# A helical minibinder against a Mucilaginibacter hexapeptide-repeat protein

The binder covers one side of a target helix, where leucine, valine and tyrosine side chains lie among positively charged residues, together with neighbouring loops. The target is a hexapeptide repeat of succinyl-transferase from Mucilaginibacter.

Target sequence: MKQRFPAMLRHKLSNISLSLRKKYYRVLGMQINNGVVLGKIKCKWPGKISVGAESVIEDDVVFKTPQPFADTNFVNIGQRVFIGHGCDFNITLGLTIGNDCLIAANTTFVDAGREMHRSLPINQQPVIHKPIILKNDVWIGTHSVILQGVTIGEGSIIGAGSLVNKSIPDYQVWAGTPARFIKNR

Starting binder sequence: DEEEMRELAEEFREQMRGYLDVLPLEEARARVDGFREAIRESGGDPDRFDAQADRVVAEFEERARERERER

Predicted starting complex, target first:
Amino acid sequence: MKQRFPAMLRHKLSNISLSLRKKYYRVLGMQINNGVVLGKIKCKWPGKISVGAESVIEDDVVFKTPQPFADTNFVNIGQRVFIGHGCDFNITLGLTIGNDCLIAANTTFVDAGREMHRSLPINQQPVIHKPIILKNDVWIGTHSVILQGVTIGEGSIIGAGSLVNKSIPDYQVWAGTPARFIKNR
Amino acid sequence: DEEEMRELAEEFREQMRGYLDVLPLEEARARVDGFREAIRESGGDPDRFDAQADRVVAEFEERARERERER
């Protein structure tokens, strides 16, 4: 909460524009709870996005939910979450972010991959979709990439610049490309 | 700010075009009315949005007529 003060101050200086922006996205179906600060984002299908109370989404965040008519395509963001500028949510199935998470700038979530059999060109390989889950109190460092099927346990921390390609237990610090266990929190 | 309101109004029309095949006309009208109210509550003049609003509704009315003919 104290770590969010500079972002909250900056957003107060443009409250009128922020208020209209929230009303606009609510009209388009985005679920925006009380106290959300919503920057200038890109979002073609707002009806697939839910943002919990007191969360902050900074400018230049992109939400891609290319299956807007599938019940399983969604991005659900909990309460008191901070999403830093330039984060990219490329979500073909589902992403759940728990409460009190800090997602630092330029982090990418991709919940799809492809088979890689030598007998077919890459663009002809089947697409595989596996949801991503961040539990409560997760901190992801800037410029990280979170891949399909990953669950990041409660209280865990991902170092900046990490590639997370497997699930992480509760209250651990992981970092690297690919991310490896560093220490307990 | 009048410039951001103009940008949002144009974006609104563009976004609504993405819903032409899935959103019923009555829901489209409700969204148009909702955005007019959002502009008013934010200190803007919703009447400046009327041309865009009319175009959005007309596109949905045409789509509704097309769907009726296809039945």
């Amino acid at each position: 909460m104290k770590q969010r003060f500079p972002a909250m101050l900056r957003h107060k200086l443009s409250n009128i524009s922020l208020s209209l922006r929230k009303k606009y996205y609510r009209v388009l179906g985005m679920q925006i709870n009380n106290g959300v600060v919503l920057g200038k984002i890109k979002c073609k299908w707002p009806g697939k996005i839910s943002v919990g109370a007191e969360s902050v989404i900074e400018d230049d965040v992109v939400f891609k939910t290319p299956q807007p008519f599938a019940d399983t395509n969604f991005v659900n963001i909990g309460q008191r979450v901070f999403i830093g500028h330039g984060c990219d949510f490329n979500i073909t199935l589902g992403l759940t972010i728990g409460n009190d998470c800090l997602i630092a700038a330029n982090t990418t979530f991709v919940d799809a991959g492809r088979e890689m059999h030598r007998s077919l060109p890459i663009n002809q390989q089947p697409v595989i979709h596996k949801p991503i889950i961040l539990k409560n109190d997760v901190w992801i460092g800037t410029h990280s990439v979170i891949l399909q099927g990953v669950t990041i346990g409660e209280g865990s921390i991902i170092g900046a610049g990490s590639l997370v390609n497997k699930s992480i237990p509760d209250y651990q610090v992981w970092a690297g490309t690919p991310a490896r266990f560093i220490k307990n929190r | 700010d009048e410039e951001e309101m103009r940008e949002l109004a144009e974006e609104f029309r563009e976004q609504m075009r993405g819903y032409l095949d899935v959103l019923p006309l009555e829901e489209a009208r409700a969204r148009v009315d909702g955005f007019r109210e959002a502009i008013r509550e934010s200190g803007g003049d919703p009447d400046r949005f009327d041309a865009q609003a009319d175009r959005v509704v007309a596109e949905f009315e045409e789509r509704a007529r097309e769907r009726e003919r296809e039945r």

The binder has 71 residues and three helices. Its first two helices meet the target's largely hydrophobic Leu20, Tyr24, Val27 and Leu28, while its glutamates pair with target Arg21, Lys23 and Lys40. All structures and effects described here come from computational prediction, and no binding has been measured. Each candidate makes one or more substitutions in the running best, which is initially the starting binder.

## The surface around target Tyr24 and the helix behind it

The first candidate changes binder arginine 48 to alanine, at a third-helix position with no steady hold on the target. It scores about level with the running best and is not kept. Alanine makes no lasting contact either, which probably explains why the lost charge matters so little.

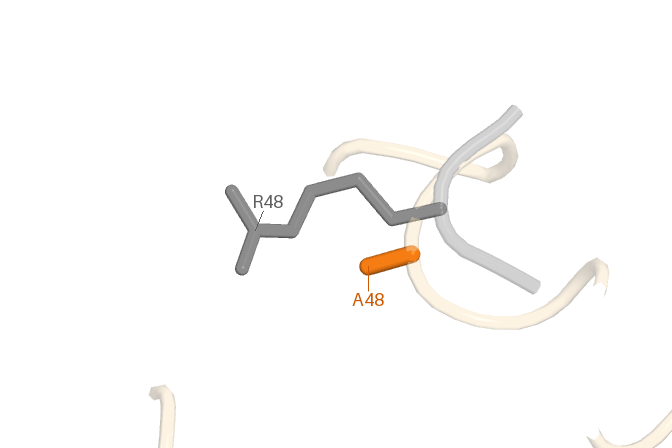
Arginine 48 to alanine is shown with the old side chain gray and the new one orange; target residues, blue in close-ups, are too distant to appear. Here and below, any dashes link polar atoms that lie close in one sampled model; some don't hold up in repeat predictions, and the text doesn't count them.

Binder phenylalanine 35 to methionine replaces a ring that rests against target Tyr24. The substitution is predicted to be tolerated, and the running best stays as it is. Methionine still meets Tyr24, suggesting that a flexible hydrophobic chain can stand in for the ring. Elsewhere, binder Glu4 and Glu7 lose their salt bridges and Met5 leaves target Leu20, with no evident net cost.

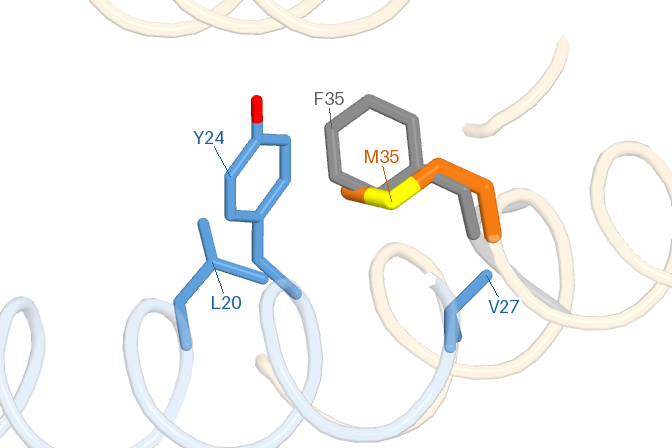
Phenylalanine 35 to methionine appears beside target Leu20, Tyr24 and Val27.

Binder glutamine 15 to tryptophan alters a first-helix residue that touches target Leu28 and Lys44 and hydrogen-bonds to the backbone of Cys43. Computed binding goes down. The binder can no longer be placed with confidence, perhaps because the broad indole ring is too large for the space between the target's helix and loop.

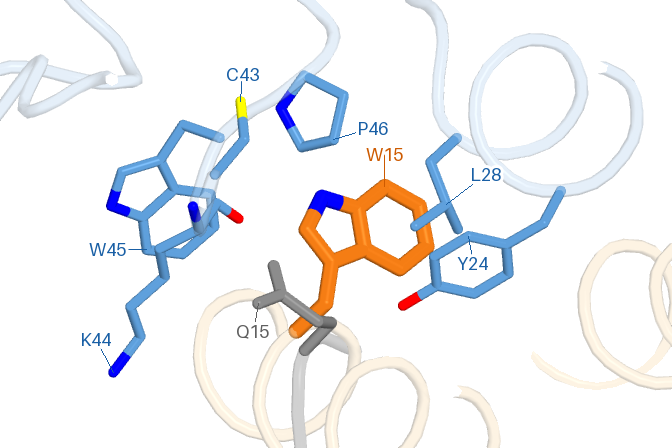
Glutamine 15 to tryptophan is drawn with target Tyr24, Leu28 and Cys43 through Pro46.

In the second helix, binder isoleucine 39 to tyrosine changes a residue that only grazes target Leu20. This candidate scores below the running best and has no reliable bound arrangement. A larger ring with a polar tip may disturb the binder's own packing, though the contacts do not establish this.

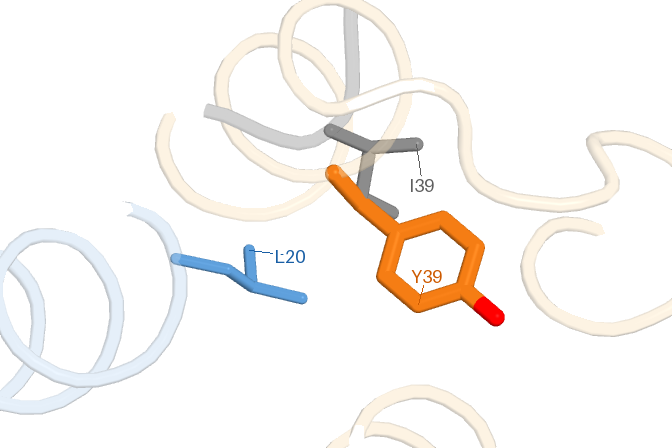
Isoleucine 39 to tyrosine is shown near target Leu20.

## Beside target Lys23 and Trp45

Binder alanine 38 to tyrosine enlarges a methyl group that lies against target Lys23. The substitution is predicted to be damaging, and the geometry of the complex becomes uncertain. Alanine often suits places where helices approach closely, so a tyrosine could wedge them apart.

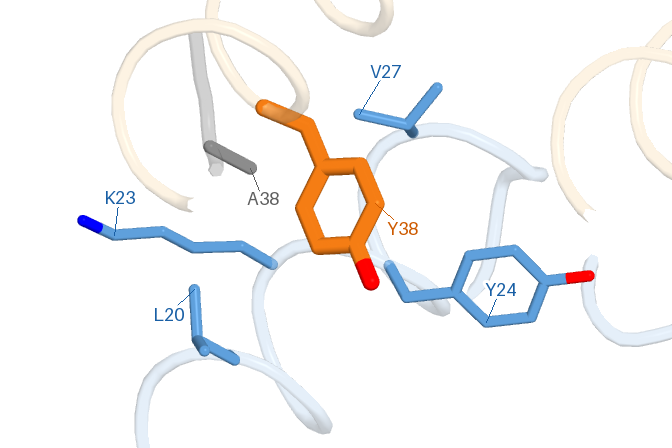
Alanine 38 to tyrosine appears with target Leu20, Lys23, Tyr24 and Val27.

One candidate combines binder tyrosine 19 to methionine with phenylalanine 35 to tyrosine. The original rings contact target Trp45 and Tyr24, respectively. Computed binding goes down, and no dependable placement emerges. Losing the ring beside Trp45 or burying a new hydroxyl beside Tyr24 could be responsible, but the two effects cannot be separated.

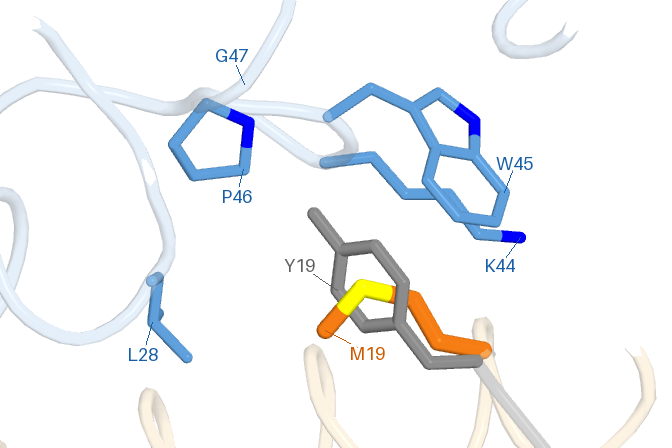
Tyrosine 19 to methionine is overlaid on the earlier design's pose, near target Leu28, Lys44, Trp45 and Pro46.

Binder alanine 38 to serine adds just a hydroxyl to the side chain facing target Lys23. It scores below the running best, with the binding arrangement unresolved. Since serine and tyrosine both fare poorly, size alone is an unlikely explanation. The position seems to prefer something both small and nonpolar, and alanine's strong tendency to form helices may also count.

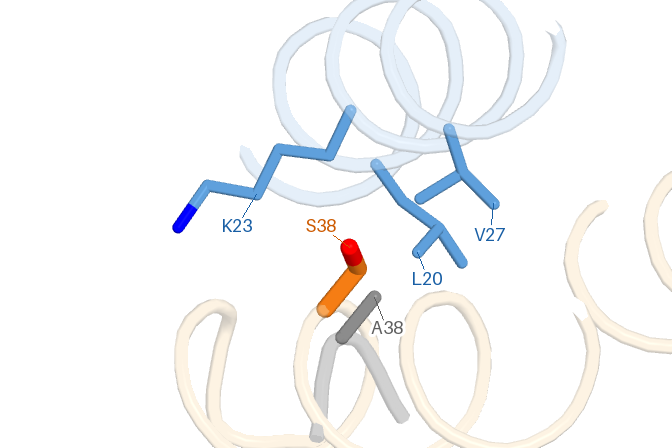
Alanine 38 to serine is drawn beside target Leu20, Lys23 and Val27.

## Target Val27 and the binder helices around it

Binder arginine 31 to lysine changes a second-helix residue that leans on target Val27 and Leu28 and hydrogen-bonds to the Leu28 backbone. Computed binding goes up, making this the running best. Lysine touches Val27 and directs its hydrogen bond to that residue's backbone instead. With the charge unchanged, the likely difference is shape: lysine may fit the end of the target helix more easily than arginine's wide, flat tip.

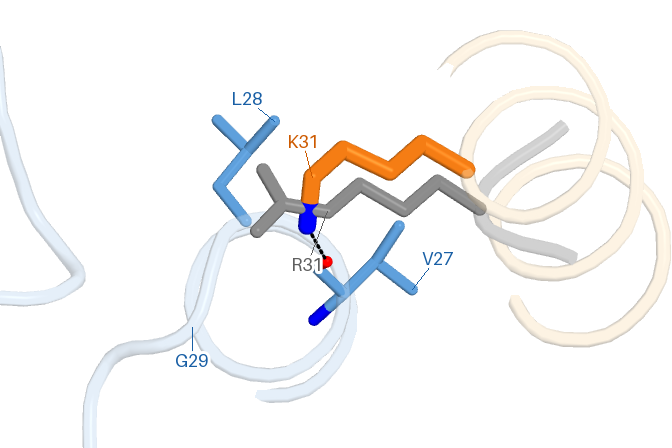
Arginine 31 to lysine is shown with target Val27, Leu28 and Gly29.

Binder glutamate 59 to alanine removes a charge from the third helix, where it has no stable target partner. The candidate scores above the running best and replaces it. Alanine has no partner either, so contacts do not explain the gain; an effect on the binder's own helix is possible.

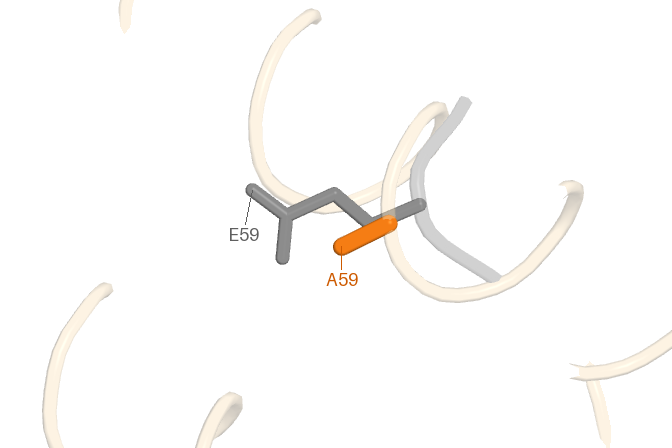
Glutamate 59 to alanine is shown with no target residue near enough to draw.

Binder lysine 31 to arginine restores the starting residue in place of one that hydrogen-bonds to the target Val27 backbone. Computed binding goes down sharply. Arginine touches Val27 but does not make that bond, which fits the idea that its broad tip sits awkwardly here.

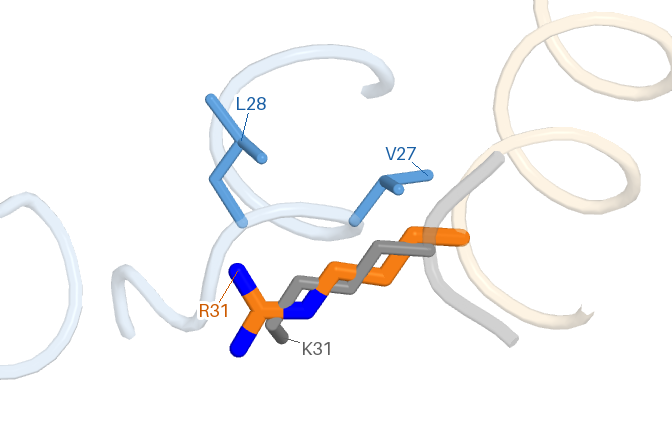
Lysine 31 to arginine appears beside target Val27 and Leu28.

Three binder substitutions come together: glutamate 11 to phenylalanine, lysine 31 to histidine and alanine 38 to methionine. Glu11 lies against target Tyr24 and hydrogen-bonds to Tyr25, Lys31 bonds to the target Val27 backbone, and Ala38 meets target Lys23. The combination is predicted to be severely damaging and yields no trustworthy complex. Lost hydrogen bonds and added bulk are both plausible causes, and no single substitution can be blamed.

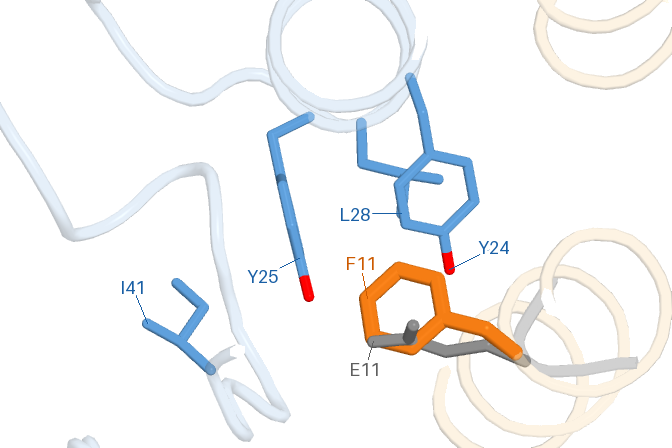
Glutamate 11 to phenylalanine is superimposed on the earlier design's pose, with target Tyr24, Tyr25, Leu28 and Ile41.

Binder lysine 31 to phenylalanine exchanges the amine that bonds to the target Val27 backbone for an aromatic ring. This candidate scores far below the running best, and its position on the target is unclear. The ring cannot make the hydrogen bond, but its rigid, flat bulk may be the greater problem, as with arginine's tip.

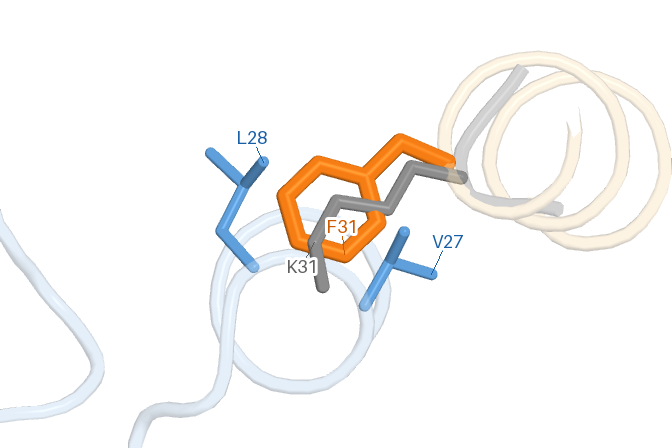
Lysine 31 to phenylalanine is drawn with target Val27 and Leu28.

## The target loops bearing Lys44, Trp45 and Phe69

Binder tyrosine 19 to arginine is paired with glycine 34 to alanine. Tyr19 rests on target Trp45, while Gly34 scarcely reaches target Val27. The pair is predicted to be advantageous, and both are carried forward. Arginine keeps the Trp45 contact, possibly through attraction between its charge and the aromatic ring. Alanine sets a methyl group against Val27 and may also steady the binder's second helix. Either or both could supply the gain.

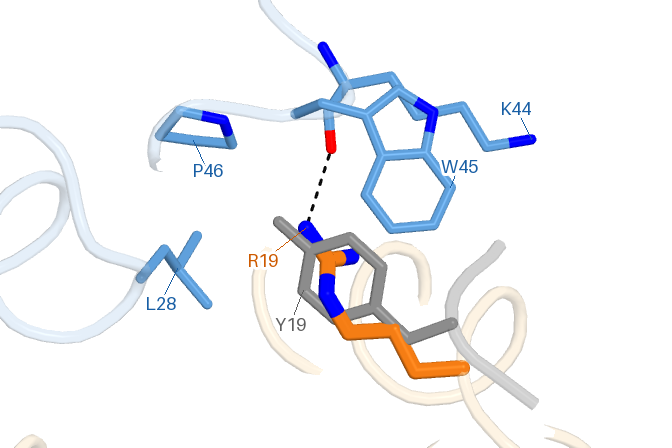
Tyrosine 19 to arginine is shown among target Leu28, Lys44, Trp45 and Pro46.

Binder valine 22 to alanine trims a loop residue in contact with target Phe69. Computed binding goes down. Alanine still reaches Phe69, and binder Glu41 gains packing against target Lys23, but the smaller side chain probably covers less hydrophobic surface or gives the loop less support.

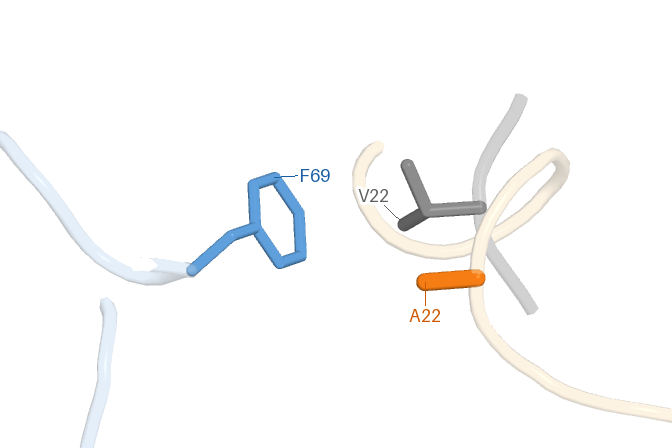
Valine 22 to alanine appears next to target Phe69.

Along the binder's first helix, a candidate changes methionine 5 to valine, arginine 13 to glutamate and glutamine 15 to leucine. Met5 touches target Leu20, Arg13 has no regular target contact, and Gln15 meets target Leu28, Lys44 and the Cys43 backbone. The result scores above the running best, so all three are kept.

Val5 now only brushes Leu20, and Glu13 remains unengaged. Leu15 retains just the Lys44 contact, while binder Glu11 gains a hydrogen bond to target Tyr24. Leucine may suit the hydrocarbon stem of Lys44 without tryptophan's bulk, and a more negative binder may complement this basic surface, but the individual contributions are unknown.

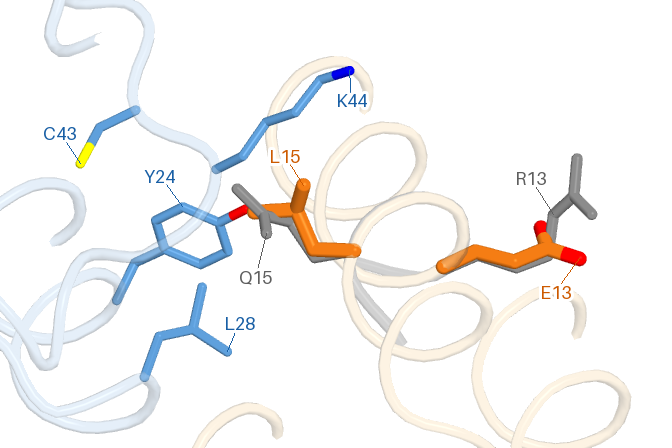
Glutamine 15 to leucine and arginine 13 to glutamate are drawn with target Tyr24, Leu28, Cys43 and Lys44.

## Along the target helix, from Ile16 to Val27

Binder glutamate 4 to tyrosine comes with serine 42 to arginine. Glu4 forms a salt bridge with target Arg21, and Ser42 sits against target Leu20. Computed binding goes down steeply.

Tyr4 touches target Ser17, Arg21 and Lys40 and hydrogen-bonds to Arg21. Arg42 lies across target Ser19, Leu20 and Lys23, bonding to both the side chain and backbone of Ser19. However, the Glu4 salt bridge is gone, as are those from binder Glu7 to target Lys40 and binder Glu41 to target Lys23. The added contacts apparently cannot offset the pair's extra bulk and poorer charge match.

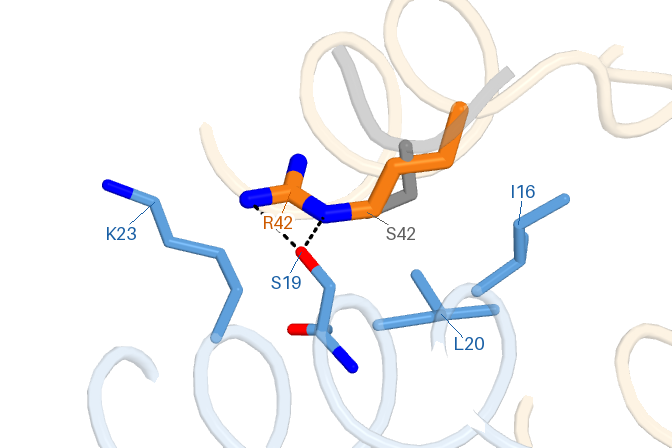
Serine 42 to arginine is shown with target Ile16, Ser19, Leu20 and Lys23.

Binder glutamate 11 to tryptophan replaces a residue that now hydrogen-bonds to both target Tyr24 and Tyr25 while lying against Tyr24. The substitution is predicted to be highly damaging, leaving no convincing bound structure. A carboxylate can accept hydrogen bonds from both tyrosine hydroxyls, a role that a bulky indole is unlikely to fill. The earlier combination containing phenylalanine here is consistent with this reading.

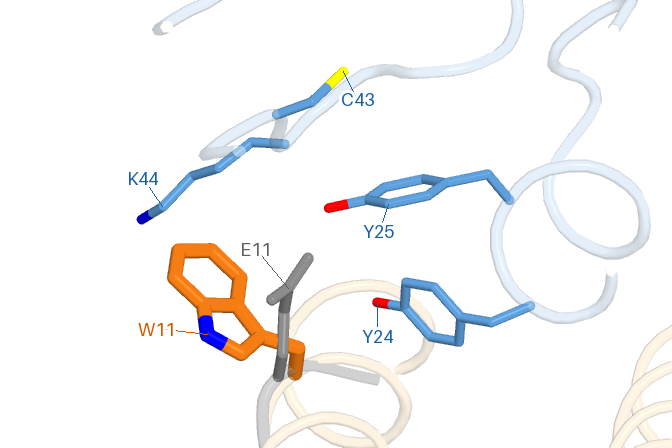
Glutamate 11 to tryptophan appears with target Tyr24, Tyr25, Cys43 and Lys44.

Binder aspartate 1 to glutamate is combined with lysine 31 to leucine. Asp1 makes glancing contact with target Ile16 and Ser17, while Lys31 touches target Val27 and bonds to its backbone. Computed binding is essentially unchanged, and neither substitution is kept. Glu1 has no steady contact, and Leu31 rests on Val27 without a hydrogen bond. Unless Glu1 compensates, that bond seems dispensable when a modest aliphatic side chain fills the space.

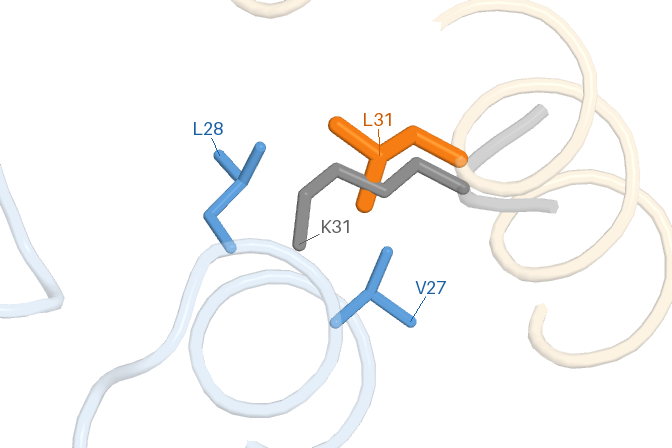
Lysine 31 to leucine is drawn beside target Val27 and Leu28.

## The whole interface

The overall best design scores far above the start, and its interface is predicted with confidence. It carries methionine 5 to valine, arginine 13 to glutamate, glutamine 15 to leucine, tyrosine 19 to arginine, arginine 31 to lysine, glycine 34 to alanine and glutamate 59 to alanine.

Final binder sequence: DEEEVRELAEEFEELMRGRLDVLPLEEARAKVDAFREAIRESGGDPDRFDAQADRVVAAFEERARERERER

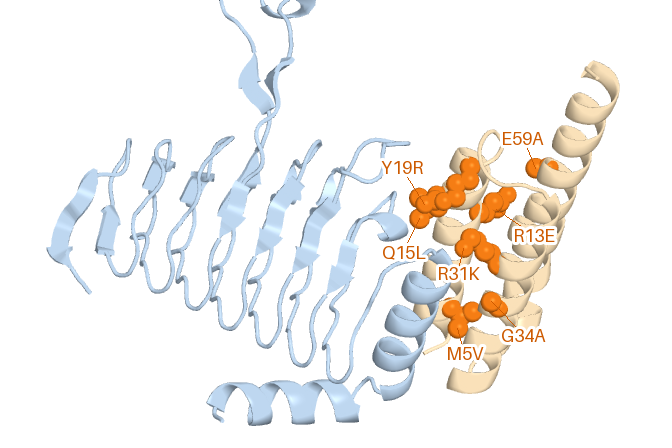
The final complex is shown with the target pale blue, the binder pale orange and the side chains that differ from the start as orange spheres.

The predictions favor a hydrophobic centre, with binder Leu8, Phe12 and Phe35 covering target Leu20, Tyr24 and Leu28; methionine is also tolerated at position 35. Beside it, they favor glutamate at position 11 to hydrogen-bond with target Tyr24 and Tyr25. At the rim, binder Glu4, Glu7 and Glu41 complement target Arg21, Lys40 and Lys23, although not every salt bridge appears essential.

Toward the target loops, the favored design has binder Leu15 against target Lys44, and binder Arg19 against target Trp45 with a hydrogen bond to the Lys44 backbone. Both arrive alongside other substitutions, so their separate value is uncertain. Valine is preferred to alanine at binder position 22, even though its contact with target Phe69 is not a steady part of the final interface.

On the binder's second helix, the predictions favor restraint in size: lysine or perhaps leucine at 31, alanine at 38 and, less certainly, alanine at 34. They argue against arginine or phenylalanine at 31, tryptophan at 11 or 15, tyrosine at 38 or 39, even a small hydroxyl at 38, and a bulkier, more positive rim facing this basic target surface.